Antibody contacts on the HRDC domain of ribonuclease D

An arginine projects from a helix at one edge of this site on the HRDC domain of Musicola paradisiaca ribonuclease D. Nearby, a loop leads through a serine into another helix, which presents a glycine, a glutamate and an alanine. The binder is an antibody Fv. Every structure and outcome here is a prediction, as none of these designs has been made or assayed.

Target sequence: KGRHLACLQKLADWRLRKARERDSAVNFIVREEHLGQVARYLPGSLGELGALGLSGPEIRYHGKTLLELVAETQTMDAAE

Starting Fv: VH: EVTLKESGPALVKPTQTLTLTCTFSGFVLNRYGVAVGWIRQPPGKALEWLANINYNDQKYYNPSLKNRLTISKDTSKNQVVLTMTNMDPVDTATYYCARVLDDIFDVWGQGTMVTVSS VL: DIQMTQSPSSLSASVGDRVTITCLASEDIDDNLAWYQQKPGKAPKLLIYAADKLQSGVPSRFSGSGSGTDYTLTISSLQPEDFATYYCQQTLMFPYTFGGGTKVEIK

This is the structural model for those sequences.
């Protein structure tokens, strides 16, 4: 549970930073619902990420970064 | 050394249910990012993905076969089990299990030939 | 579903030849492509992942290239042990899909 919240916070922080870099709304980076699904299910691959309902563009442009952020959560305190 | 081995019947009659077991060693199926998948290959034909089960017990199926497939794991035995219902002669194929990392099948079992015939 | 079209379906070549095999995806797969080698009666073996990265233990005469929808496997100097069937696979999304295969035969 704590590791899911930590993951969600990392994802949200990244999305906000990316939106600022691109001068866009956060949902144009990755939709809010999809961030929640990623934090909930902690996918380990692009295929698993796509199974959560992310769009083709979301996966192609941001999928690897999303998985890196999830993986970082697995090496944190909560992953123990 | 990572190895996987398929076991199950070589001959199945039409309409019967096929159960295949993948027994693996050299890795564990509870580490982040690890999965085991099943792929089949009819004689002389291309490969077809069937199903994956991941470290977190999430299951993914080829939608063309979704209602016929069930995948499960027993991590204490290093086993993954695939069940396929209502077998038909067109399902005759070699069935492989493989380790999945990053959507890639990096180590494969030797395969087991399943013939579906009256 | 992402469809993978592989060409040619078969080819004949001599030892020492340069061989190229093409894989076309029905949509942009952003280098999420693997290549496998399969010899008769054997399981497939991973050669290339992420379009151009060589799996450990695979000889350097194998290389992958391409982007977007168009991908190529190249064998720079064909060896006797390279006569096999080759398959591409998109690794972007479920269902995983494979090309139809390219059989490389001795001339």
């Amino acid at each position: 549970k704590g590791r899911h919240l930590a993951c969600l916070q990392k994802l949200a922080d990244w999305r906000l930073r990316k939106a600022r870099e691109r001068d866009s709304a956060v949902n144009f980076i990755v939709r809010e619902e999809h961030l929640g699904q990623v934090a909930r299910y902690l996918p380990g691959s692009l295929g698993e990420l796509g199974a959560l309902g992310l769009s083709g563009p979301e996966i192609r442009y941001h999928g690897k970064t999303l998985l890196e952020l999830v993986a970082e959560t697995q090496t944190m305190d909560a992953a123990e | 050394e990572v190895t996987l081995k398929e076991s199950g019947p070589a001959l199945v009659k039409p309409t019967q249910t096929l159960t295949l077991t993948c027994t693996f060693s050299g890795f564990v199926l509870n580490r982040y990012g690890v999965a085991v998948g099943w792929i089949r290959q009819p004689p002389g034909k291309a490969l077809e993905w069937l199903a994956n089960i991941n470290y977190n017990d999430q299951k993914y199926y080829n939608p063309s076969l979704k209602n016929r497939l069930t995948i499960s794991k027993d991590t204490s035995k290093n086993q993954v089990v695939l069940t396929m219902t209502n077998m038909d002669p067109v399902d005759t194929a070699t069935y492989y299990c493989a380790r999945v990392l990053d959507d890639i099948f990096d180590v494969w079992g030797q395969g087991t030939m399943v013939t579906v015939s009256s | 579903d992402i469809q993978m079209t592989q060409s040619p379906s078969s080819l004949s070549a001599s030892v020492g030849d340069r061989v190229t095999i093409t894989c076309l995806a029905s949509e942009d797969i952003d280098d999420n492509l693997a290549w496998y080698q399969q010899k008769p009666g054997k399981a497939p073996k991973l050669l290339i992942y992420a379009a151009d990265k060589l799996q450990s233990g695979v000889p350097s005469r194998f290389s992958g290239s391409g982007s977007g929808t168009d991908y190529t496997l190249t064998i720079s100097s064909l060896q006797p042990e390279d006569f096999a069937t080759y398959y591409c696979q998109q690794t972007l999304m479920f269902p995983y899909t494979f090309g139809g295969g390219t059989k490389v035969e001795i001339k």

Numbering runs sequentially along each chain, not by an antibody scheme. Each round applies script-chosen replacements to the reference, meaning the best design so far, and is judged against it.

Round 1 makes heavy-chain Tyr32→Met, Asn54→Tyr and Tyr55→Leu with light-chain Asp30→Ser. Predicted affinity is much lower. The three original heavy-chain residues hydrogen bond to the target's Pro43 backbone, Glu48 and Leu42 backbone, respectively, and no replacement keeps its bond. Heavy-chain Asp103 also lets go of target Ser45. These polar losses probably outweigh new light-chain bonds to target Arg60.

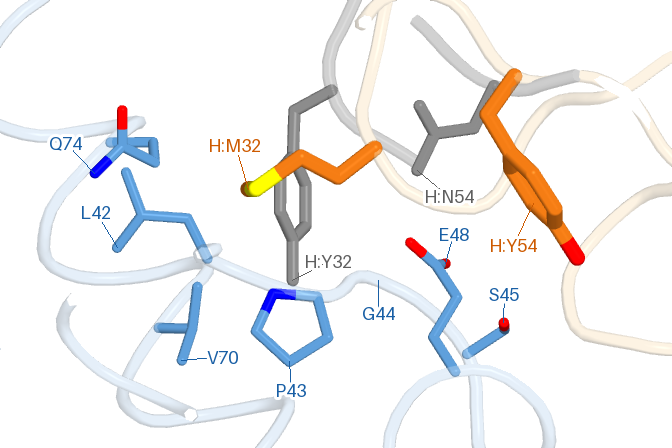
Heavy-chain Tyr32→Met and Asn54→Tyr near target Pro43, Glu48 and Gln74, with old side chains gray, new ones orange and target residues blue. Each close-up shows one of several predicted models, with close polar atoms joined by dashes; the text goes by what most predictions agree on, which may be fewer bonds.

Round 2 pairs heavy-chain Gln58→Asn with light-chain Asp31→Lys and is predicted to be neutral, so the reference stands. The shorter amide only grazes target Tyr41, where glutamine rests against it. Light-chain position 31 has no lasting target contact with either charge, which may explain why the reversal is tolerated.

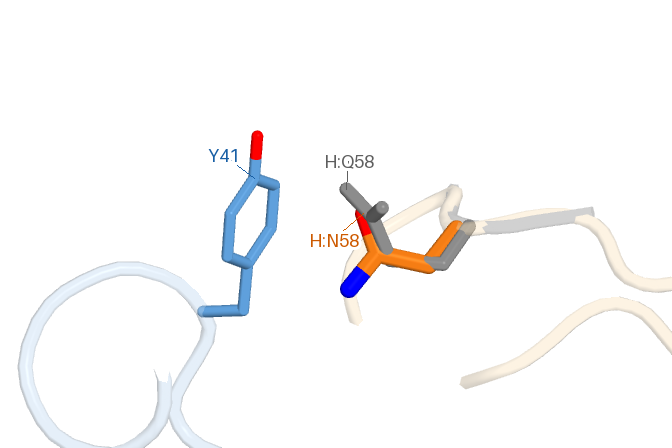
Heavy-chain Gln58→Asn beside target Tyr41.

Round 3 combines heavy-chain Tyr32→Pro and Tyr60→Phe with light-chain Phe94→Met. The modelled interaction gets slightly stronger, and all three enter the reference. Proline gives up tyrosine's broad contact, but neighbouring heavy-chain Gly33 gains a main-chain hydrogen bond with target Gly44, and heavy-chain Tyr55 bonds to target Gln74. Phenylalanine covers target Glu48 and Ala51 without needing a hydroxyl. Methionine preserves the packing over target Gly47, Glu48 and Ala51 and adds a backbone bond to that glycine. A closer backbone fit may repay the lost packing.

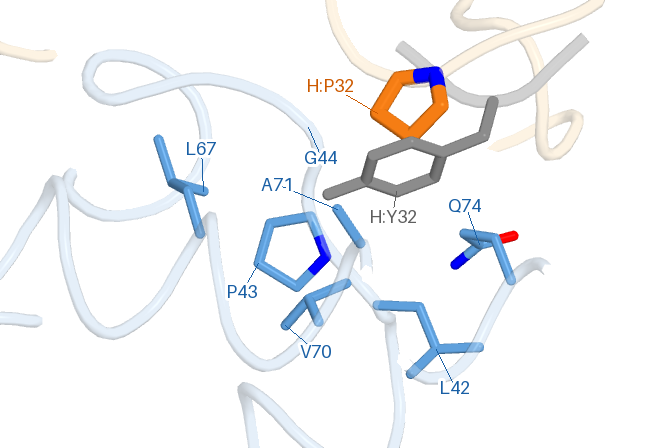
Heavy-chain Tyr32→Pro among target Pro43, Gly44, Val70, Ala71 and Gln74.

Round 4 tries heavy-chain Asn54→His and Asp102→Leu, and the predicted effect is strongly negative. Histidine still bonds to target Glu48, and leucine, like aspartate, only brushes target Gly44 and Ser45. The losses lie elsewhere, in the hydrogen bonds of heavy-chain Gly33 and Tyr55, suggesting that the new side chains disturb how the loops sit.

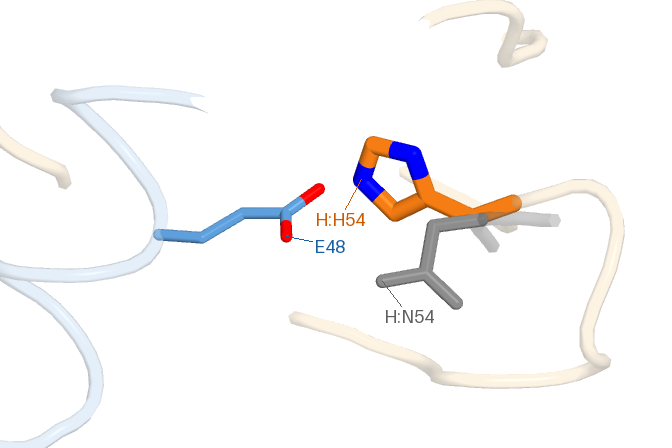
Heavy-chain Asn54→His at target Glu48.

Round 5 introduces heavy-chain Gln58→Met and light-chain Asp30→Glu. The result is expected to be a weaker binder. Methionine reaches target Leu52 but lacks glutamine's hydrogen bond to the target Tyr41 backbone. Glutamate stays against target Arg60, while light-chain Asp28 loses its salt bridge there and heavy-chain Tyr55 leaves target Gln74. Extra nonpolar contact seems a poor exchange for these bonds.

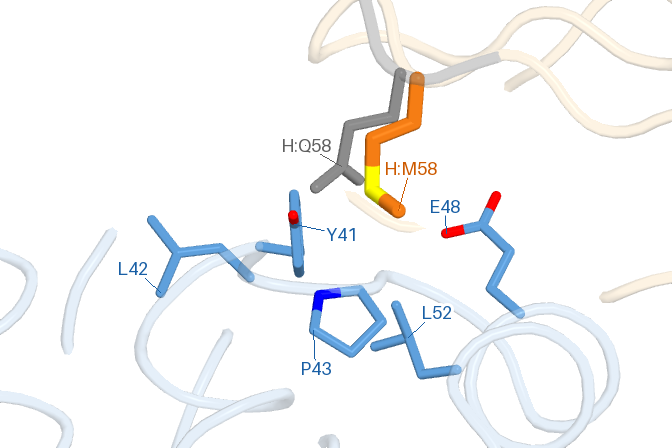
Heavy-chain Gln58→Met near target Tyr41 and Leu52.

Round 6 makes heavy-chain Gly33→Tyr and Gln58→Arg with light-chain Asp28→Tyr and Leu92→Trp. The set is predicted to be severely deleterious. The Fv cannot be placed reliably, so its new contacts are unknown. In the reference, heavy-chain Gly33 and light-chain Leu92 bond backbone to backbone with target glycines, and such close approaches may leave little room for large rings.

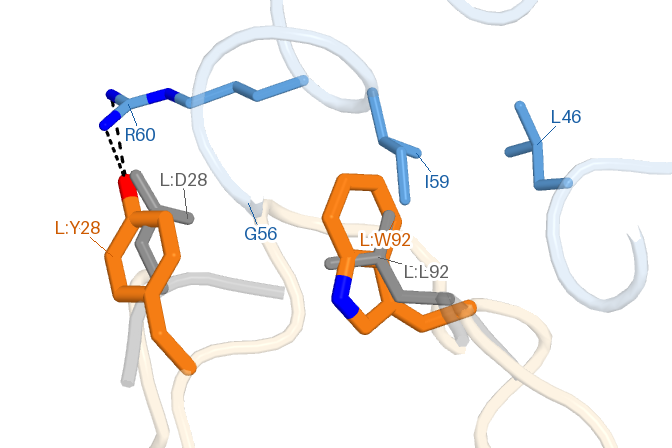
Light-chain Leu92→Trp and Asp28→Tyr with target Leu46, Ile59 and Arg60.

In round 7, heavy-chain Asp103→Ala accompanies light-chain Glu27→Gln and Met93→Val, and the modelled interaction gets much weaker. The aspartate hydrogen bonds to target Ser45 and the backbone of Leu46 and Gly47, at the start of a helix, where exposed amide groups suit a carboxylate. Alanine makes none of these bonds. Valine also loses methionine's contact with target Gly50 and Ile59, and the Fv shifts. Either loss could matter.

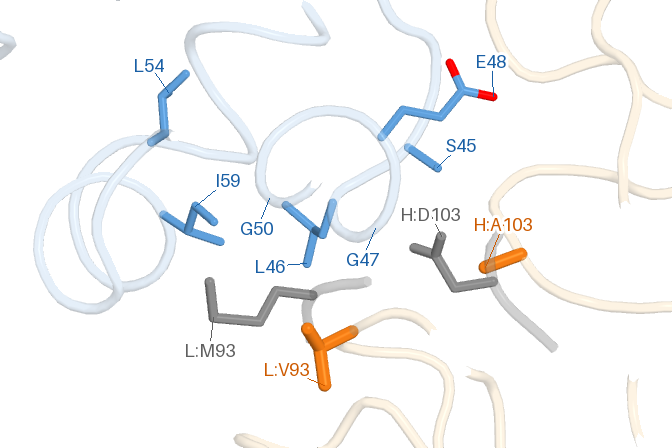
Light-chain Met93→Val and heavy-chain Asp103→Ala around target Ser45, Leu46, Gly47, Gly50 and Ile59.

Round 8 brings heavy-chain Asn56→Tyr and Asp102→His together with light-chain Asp28→Thr and Asp30→Gln. Predicted affinity is lower. Tyrosine, histidine and glutamine gain hydrogen bonds to target His4, Gly44 and Arg60, respectively. However, threonine cannot keep the salt bridge to that arginine, heavy-chain Gly33 loses its backbone bond, and heavy-chain Tyr55 leaves target Gln74. The new bonds appear to be worth less than the old.

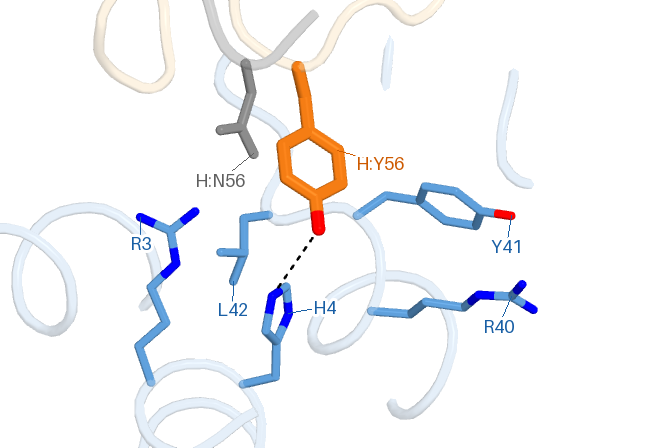
Heavy-chain Asn56→Tyr near target His4 and Tyr41.

Round 9 tests heavy-chain Pro32→Thr, Gln58→Tyr and Phe60→Arg with light-chain Glu27→Leu. This is expected to be a far weaker binder. No dependable arrangement emerges, so contacts cannot identify the cause. One possibility is that charged arginine is a poor substitute for the ring covering target Glu48 and Ala51.

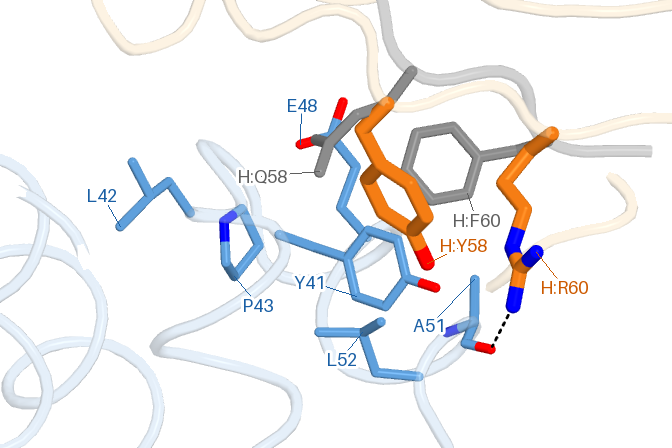
Heavy-chain Gln58→Tyr and Phe60→Arg with target Tyr41, Glu48 and Ala51.

Round 10 combines heavy-chain Pro32→His and Asp103→His with light-chain Leu92→Phe and Met94→Val. The predicted effect is large and negative. The modelled placement is too uncertain to interpret. The set removes the carboxylate at the start of the target helix and alters both light-chain residues that bond to target Gly47, plausibly undoing the centre of the interface.

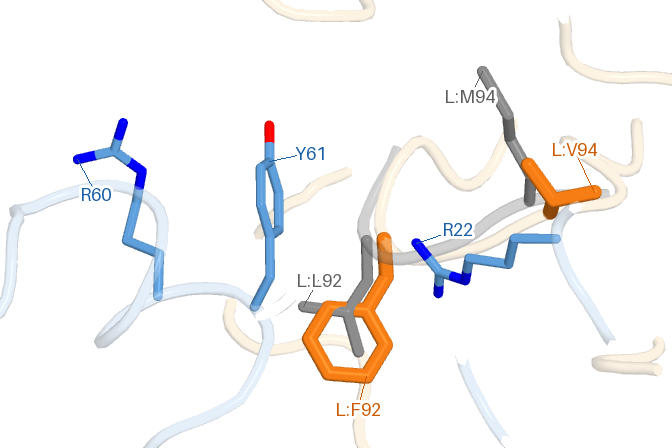
Light-chain Leu92→Phe and Met94→Val near target Arg22, Arg60 and Tyr61, with the old binder overlaid on the new pose.

Round 11 makes heavy-chain Ala35→Ser and Gln58→Asn. The pair is predicted to be beneficial and joins the reference. Serine comes just within reach of target Glu48, where alanine has no stable contact. Asparagine stays against target Tyr41 but drops the hydrogen bond to its backbone. These contacts do not explain the gain. The neutral result with the same asparagine in round 2 hints at the serine, but the background and accompanying replacement differ.

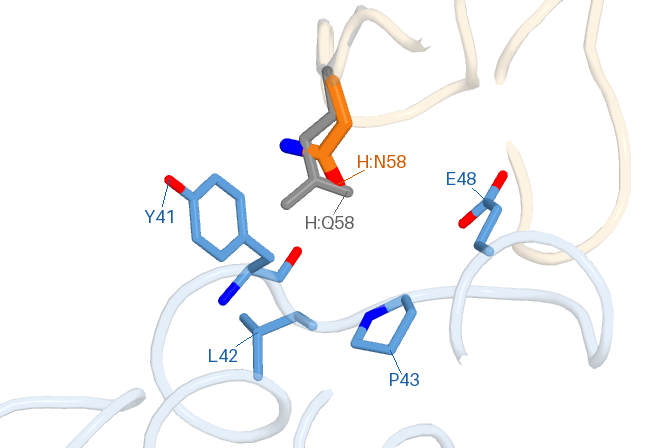
Heavy-chain Gln58→Asn with target Tyr41, Leu42, Pro43 and Glu48.

With heavy-chain Arg31→Lys and Asp102→Asn in round 12, predicted affinity is essentially unchanged, and the reference is kept. Neither basic residue engages the target, and asparagine skims target Gly44 and Ser45 as aspartate does, so that charge seems dispensable. Elsewhere, a hydrogen bond to target Tyr41 appears and a salt bridge to target Arg60 disappears.

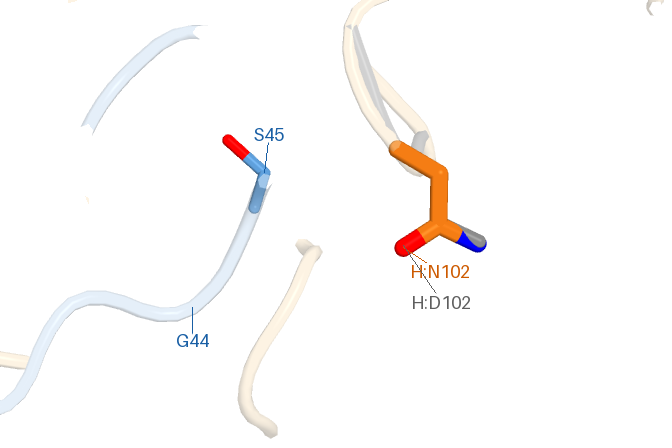
Heavy-chain Asp102→Asn beside target Gly44 and Ser45.

Round 13 introduces heavy-chain Asn56→Trp and Asp103→His with light-chain Tyr96→Val. The modelled interaction gets far weaker, with no trustworthy binding geometry. In the reference, the asparagine bonds to the target Tyr41 backbone and the tyrosine makes only glancing contact. Losing the aspartate's bonds is again a plausible cause, though it is not isolated.

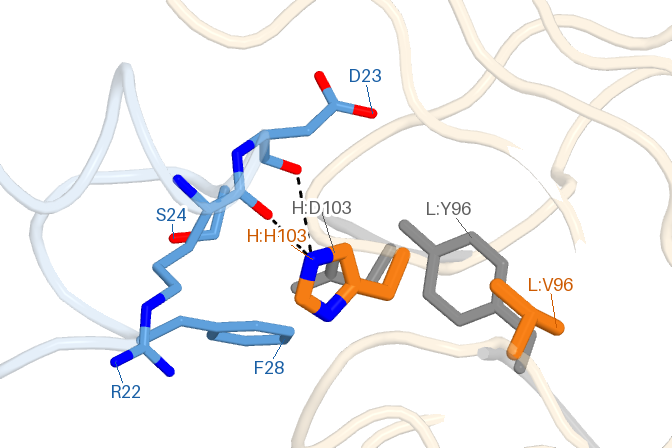
Heavy-chain Asp103→His and light-chain Tyr96→Val near target Arg22, Asp23, Ser24 and Phe28, with the old binder overlaid on the new pose.

Round 14 makes light-chain Leu92→Trp, Met93→Ile and Tyr96→Thr, which together are predicted to be strongly deleterious. Tryptophan adds contact with target Leu46 but loses the backbone bond to target Gly47, and heavy-chain Asp103 loses its bond to target Leu46. Isoleucine, like valine earlier, misses target Gly50 and Ile59, suggesting that this position needs methionine's unbranched reach.

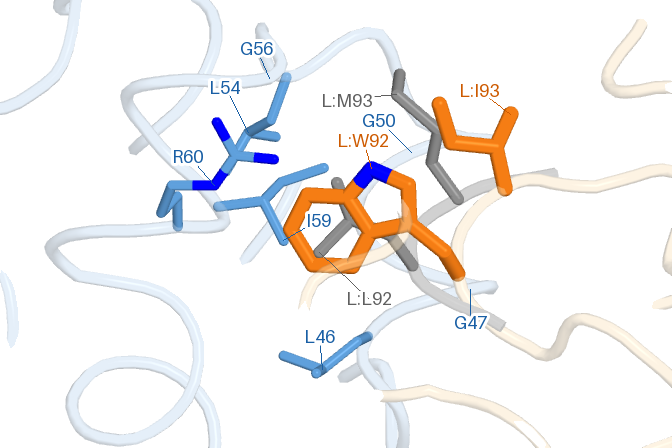
Light-chain Leu92→Trp and Met93→Ile among target Leu46, Gly47, Gly50, Ile59 and Arg60.

Round 15 makes heavy-chain Tyr55→Pro, Asn56→Arg, Asp102→Asn and Ile104→Val. Predicted affinity is slightly higher, and all four are carried forward. Proline forfeits hydrogen bonds to target Leu42 and Gln74. Arginine trades a bond to target Tyr41 for contact with target Leu42, while approaching the like charge of target Arg3. The other two positions have little or no contact before or after. Nothing here clearly accounts for the small gain.

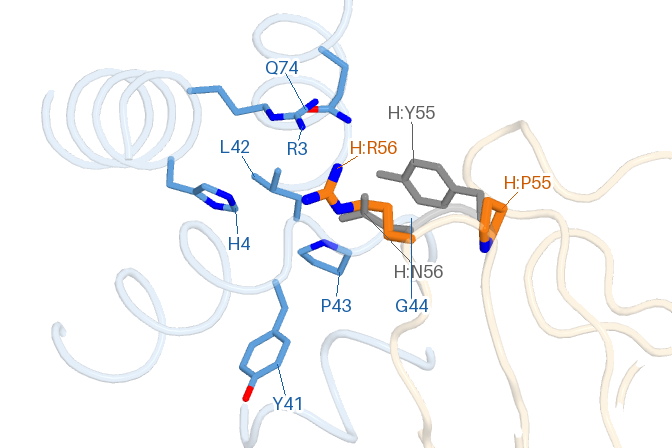
Heavy-chain Asn56→Arg and Tyr55→Pro near target Arg3, Tyr41, Leu42 and Gln74.

Round 16 joins heavy-chain Asn102→Leu to light-chain Glu27→Val, Asp28→Trp and Met94→Trp. The design is expected to be a much weaker binder, and its position on the target is unresolved. Both acids that form salt bridges with target Arg60 are gone, and tryptophan may be too large for the spot over target Gly47 and Ala51 that accommodates methionine or phenylalanine.

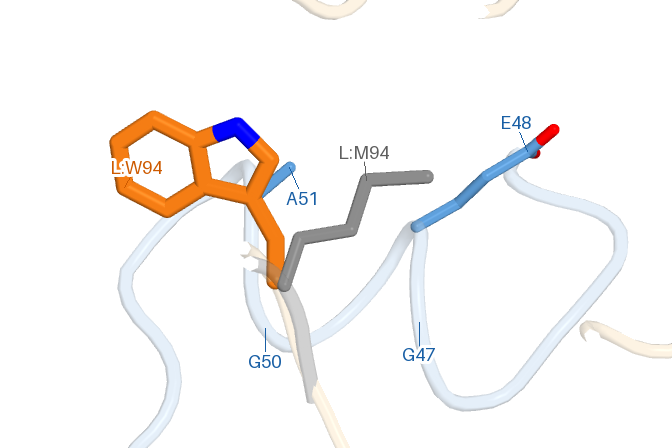
Light-chain Met94→Trp with target Gly47, Glu48, Gly50 and Ala51.

Round 17 tries heavy-chain Asn54→Val with light-chain Asp28→Tyr and Leu92→Tyr. Predicted affinity is far lower, and the model offers no convincing complex. Valine's side chain cannot reproduce the hydrogen bond to target Glu48, nor can tyrosine supply a salt bridge to target Arg60. A ring replacing the leucine may add crowding beside target Ile59.

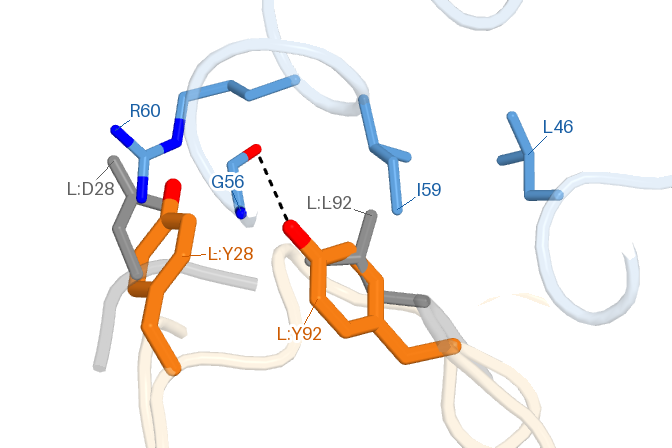
Light-chain Leu92→Tyr and Asp28→Tyr near target Leu46, Ile59 and Arg60.

Round 18 pairs heavy-chain Arg56→His with light-chain Met94→Asn, and the predicted effect is sharply negative. Histidine removes the like-charge pairing and bonds to target Gln74. Asparagine adds a bond to target Gly47 but no longer covers target Glu48. Meanwhile, heavy-chain Gly33 and light-chain Leu92 lose their backbone bonds, which suggests that the new polar contacts come at the expense of overall fit.

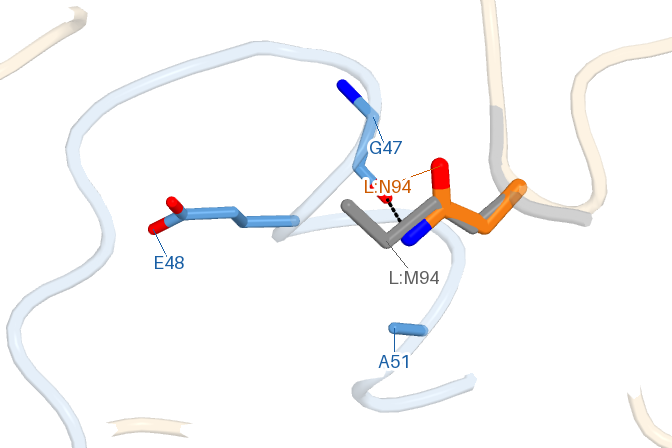
Light-chain Met94→Asn at target Gly47, Glu48 and Ala51.

The best design overall comes from round 15 and is expected to be a far stronger binder than the starting Fv. It carries heavy-chain Tyr32→Pro, Ala35→Ser, Tyr55→Pro, Asn56→Arg, Gln58→Asn, Tyr60→Phe, Asp102→Asn and Ile104→Val, plus light-chain Phe94→Met.

Final Fv: VH: EVTLKESGPALVKPTQTLTLTCTFSGFVLNRPGVSVGWIRQPPGKALEWLANINPRDNKFYNPSLKNRLTISKDTSKNQVVLTMTNMDPVDTATYYCARVLNDVFDVWGQGTMVTVSS VL: DIQMTQSPSSLSASVGDRVTITCLASEDIDDNLAWYQQKPGKAPKLLIYAADKLQSGVPSRFSGSGSGTDYTLTISSLQPEDFATYYCQQTLMMPYTFGGGTKVEIK

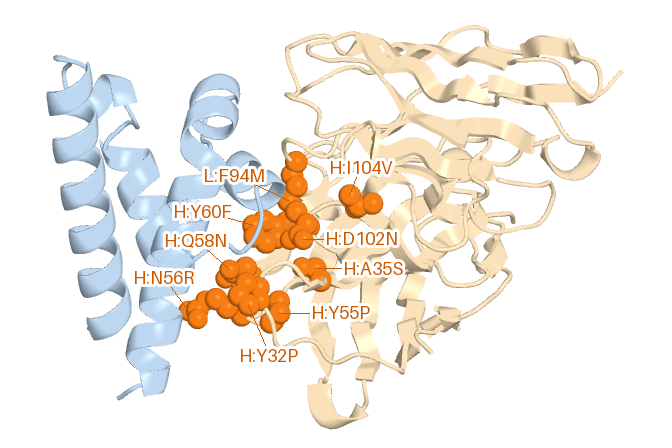
The final complex, with the target pale blue, the binder pale orange and side chains that differ from the start as orange spheres.

Because every round changes several residues, preferences at single positions are inferences. The predictions favor a close fit around target Gly44 to Ala51. Heavy-chain Asp103 supplies a carboxylate to the start of the helix, heavy-chain Asn54 offers a small amide to target Glu48, and heavy-chain Phe60 and light-chain Met94 lay nonpolar surface over target Glu48 and Ala51. Heavy-chain Gly33 and light-chain Leu92 and Met94 bond through their backbones to the target's Gly44 and Gly47. At the edge, the favored design meets target Arg60 with acids at light-chain positions 27, 28 and 30, and target Ile59 with light-chain Leu92 and the long, flexible Met93.

Heavy-chain positions 32, 55, 56, 58 and 102 accept some change, though not every side chain. The predictions disfavor designs that remove heavy-chain Asp103, heavy-chain Asn54 or light-chain Asp28, or that place a ring at light-chain 92, a β-branched residue at light-chain 93 or leucine at heavy-chain 102. They also argue against adding side-chain contacts at the cost of the backbone bonds to the target's glycines.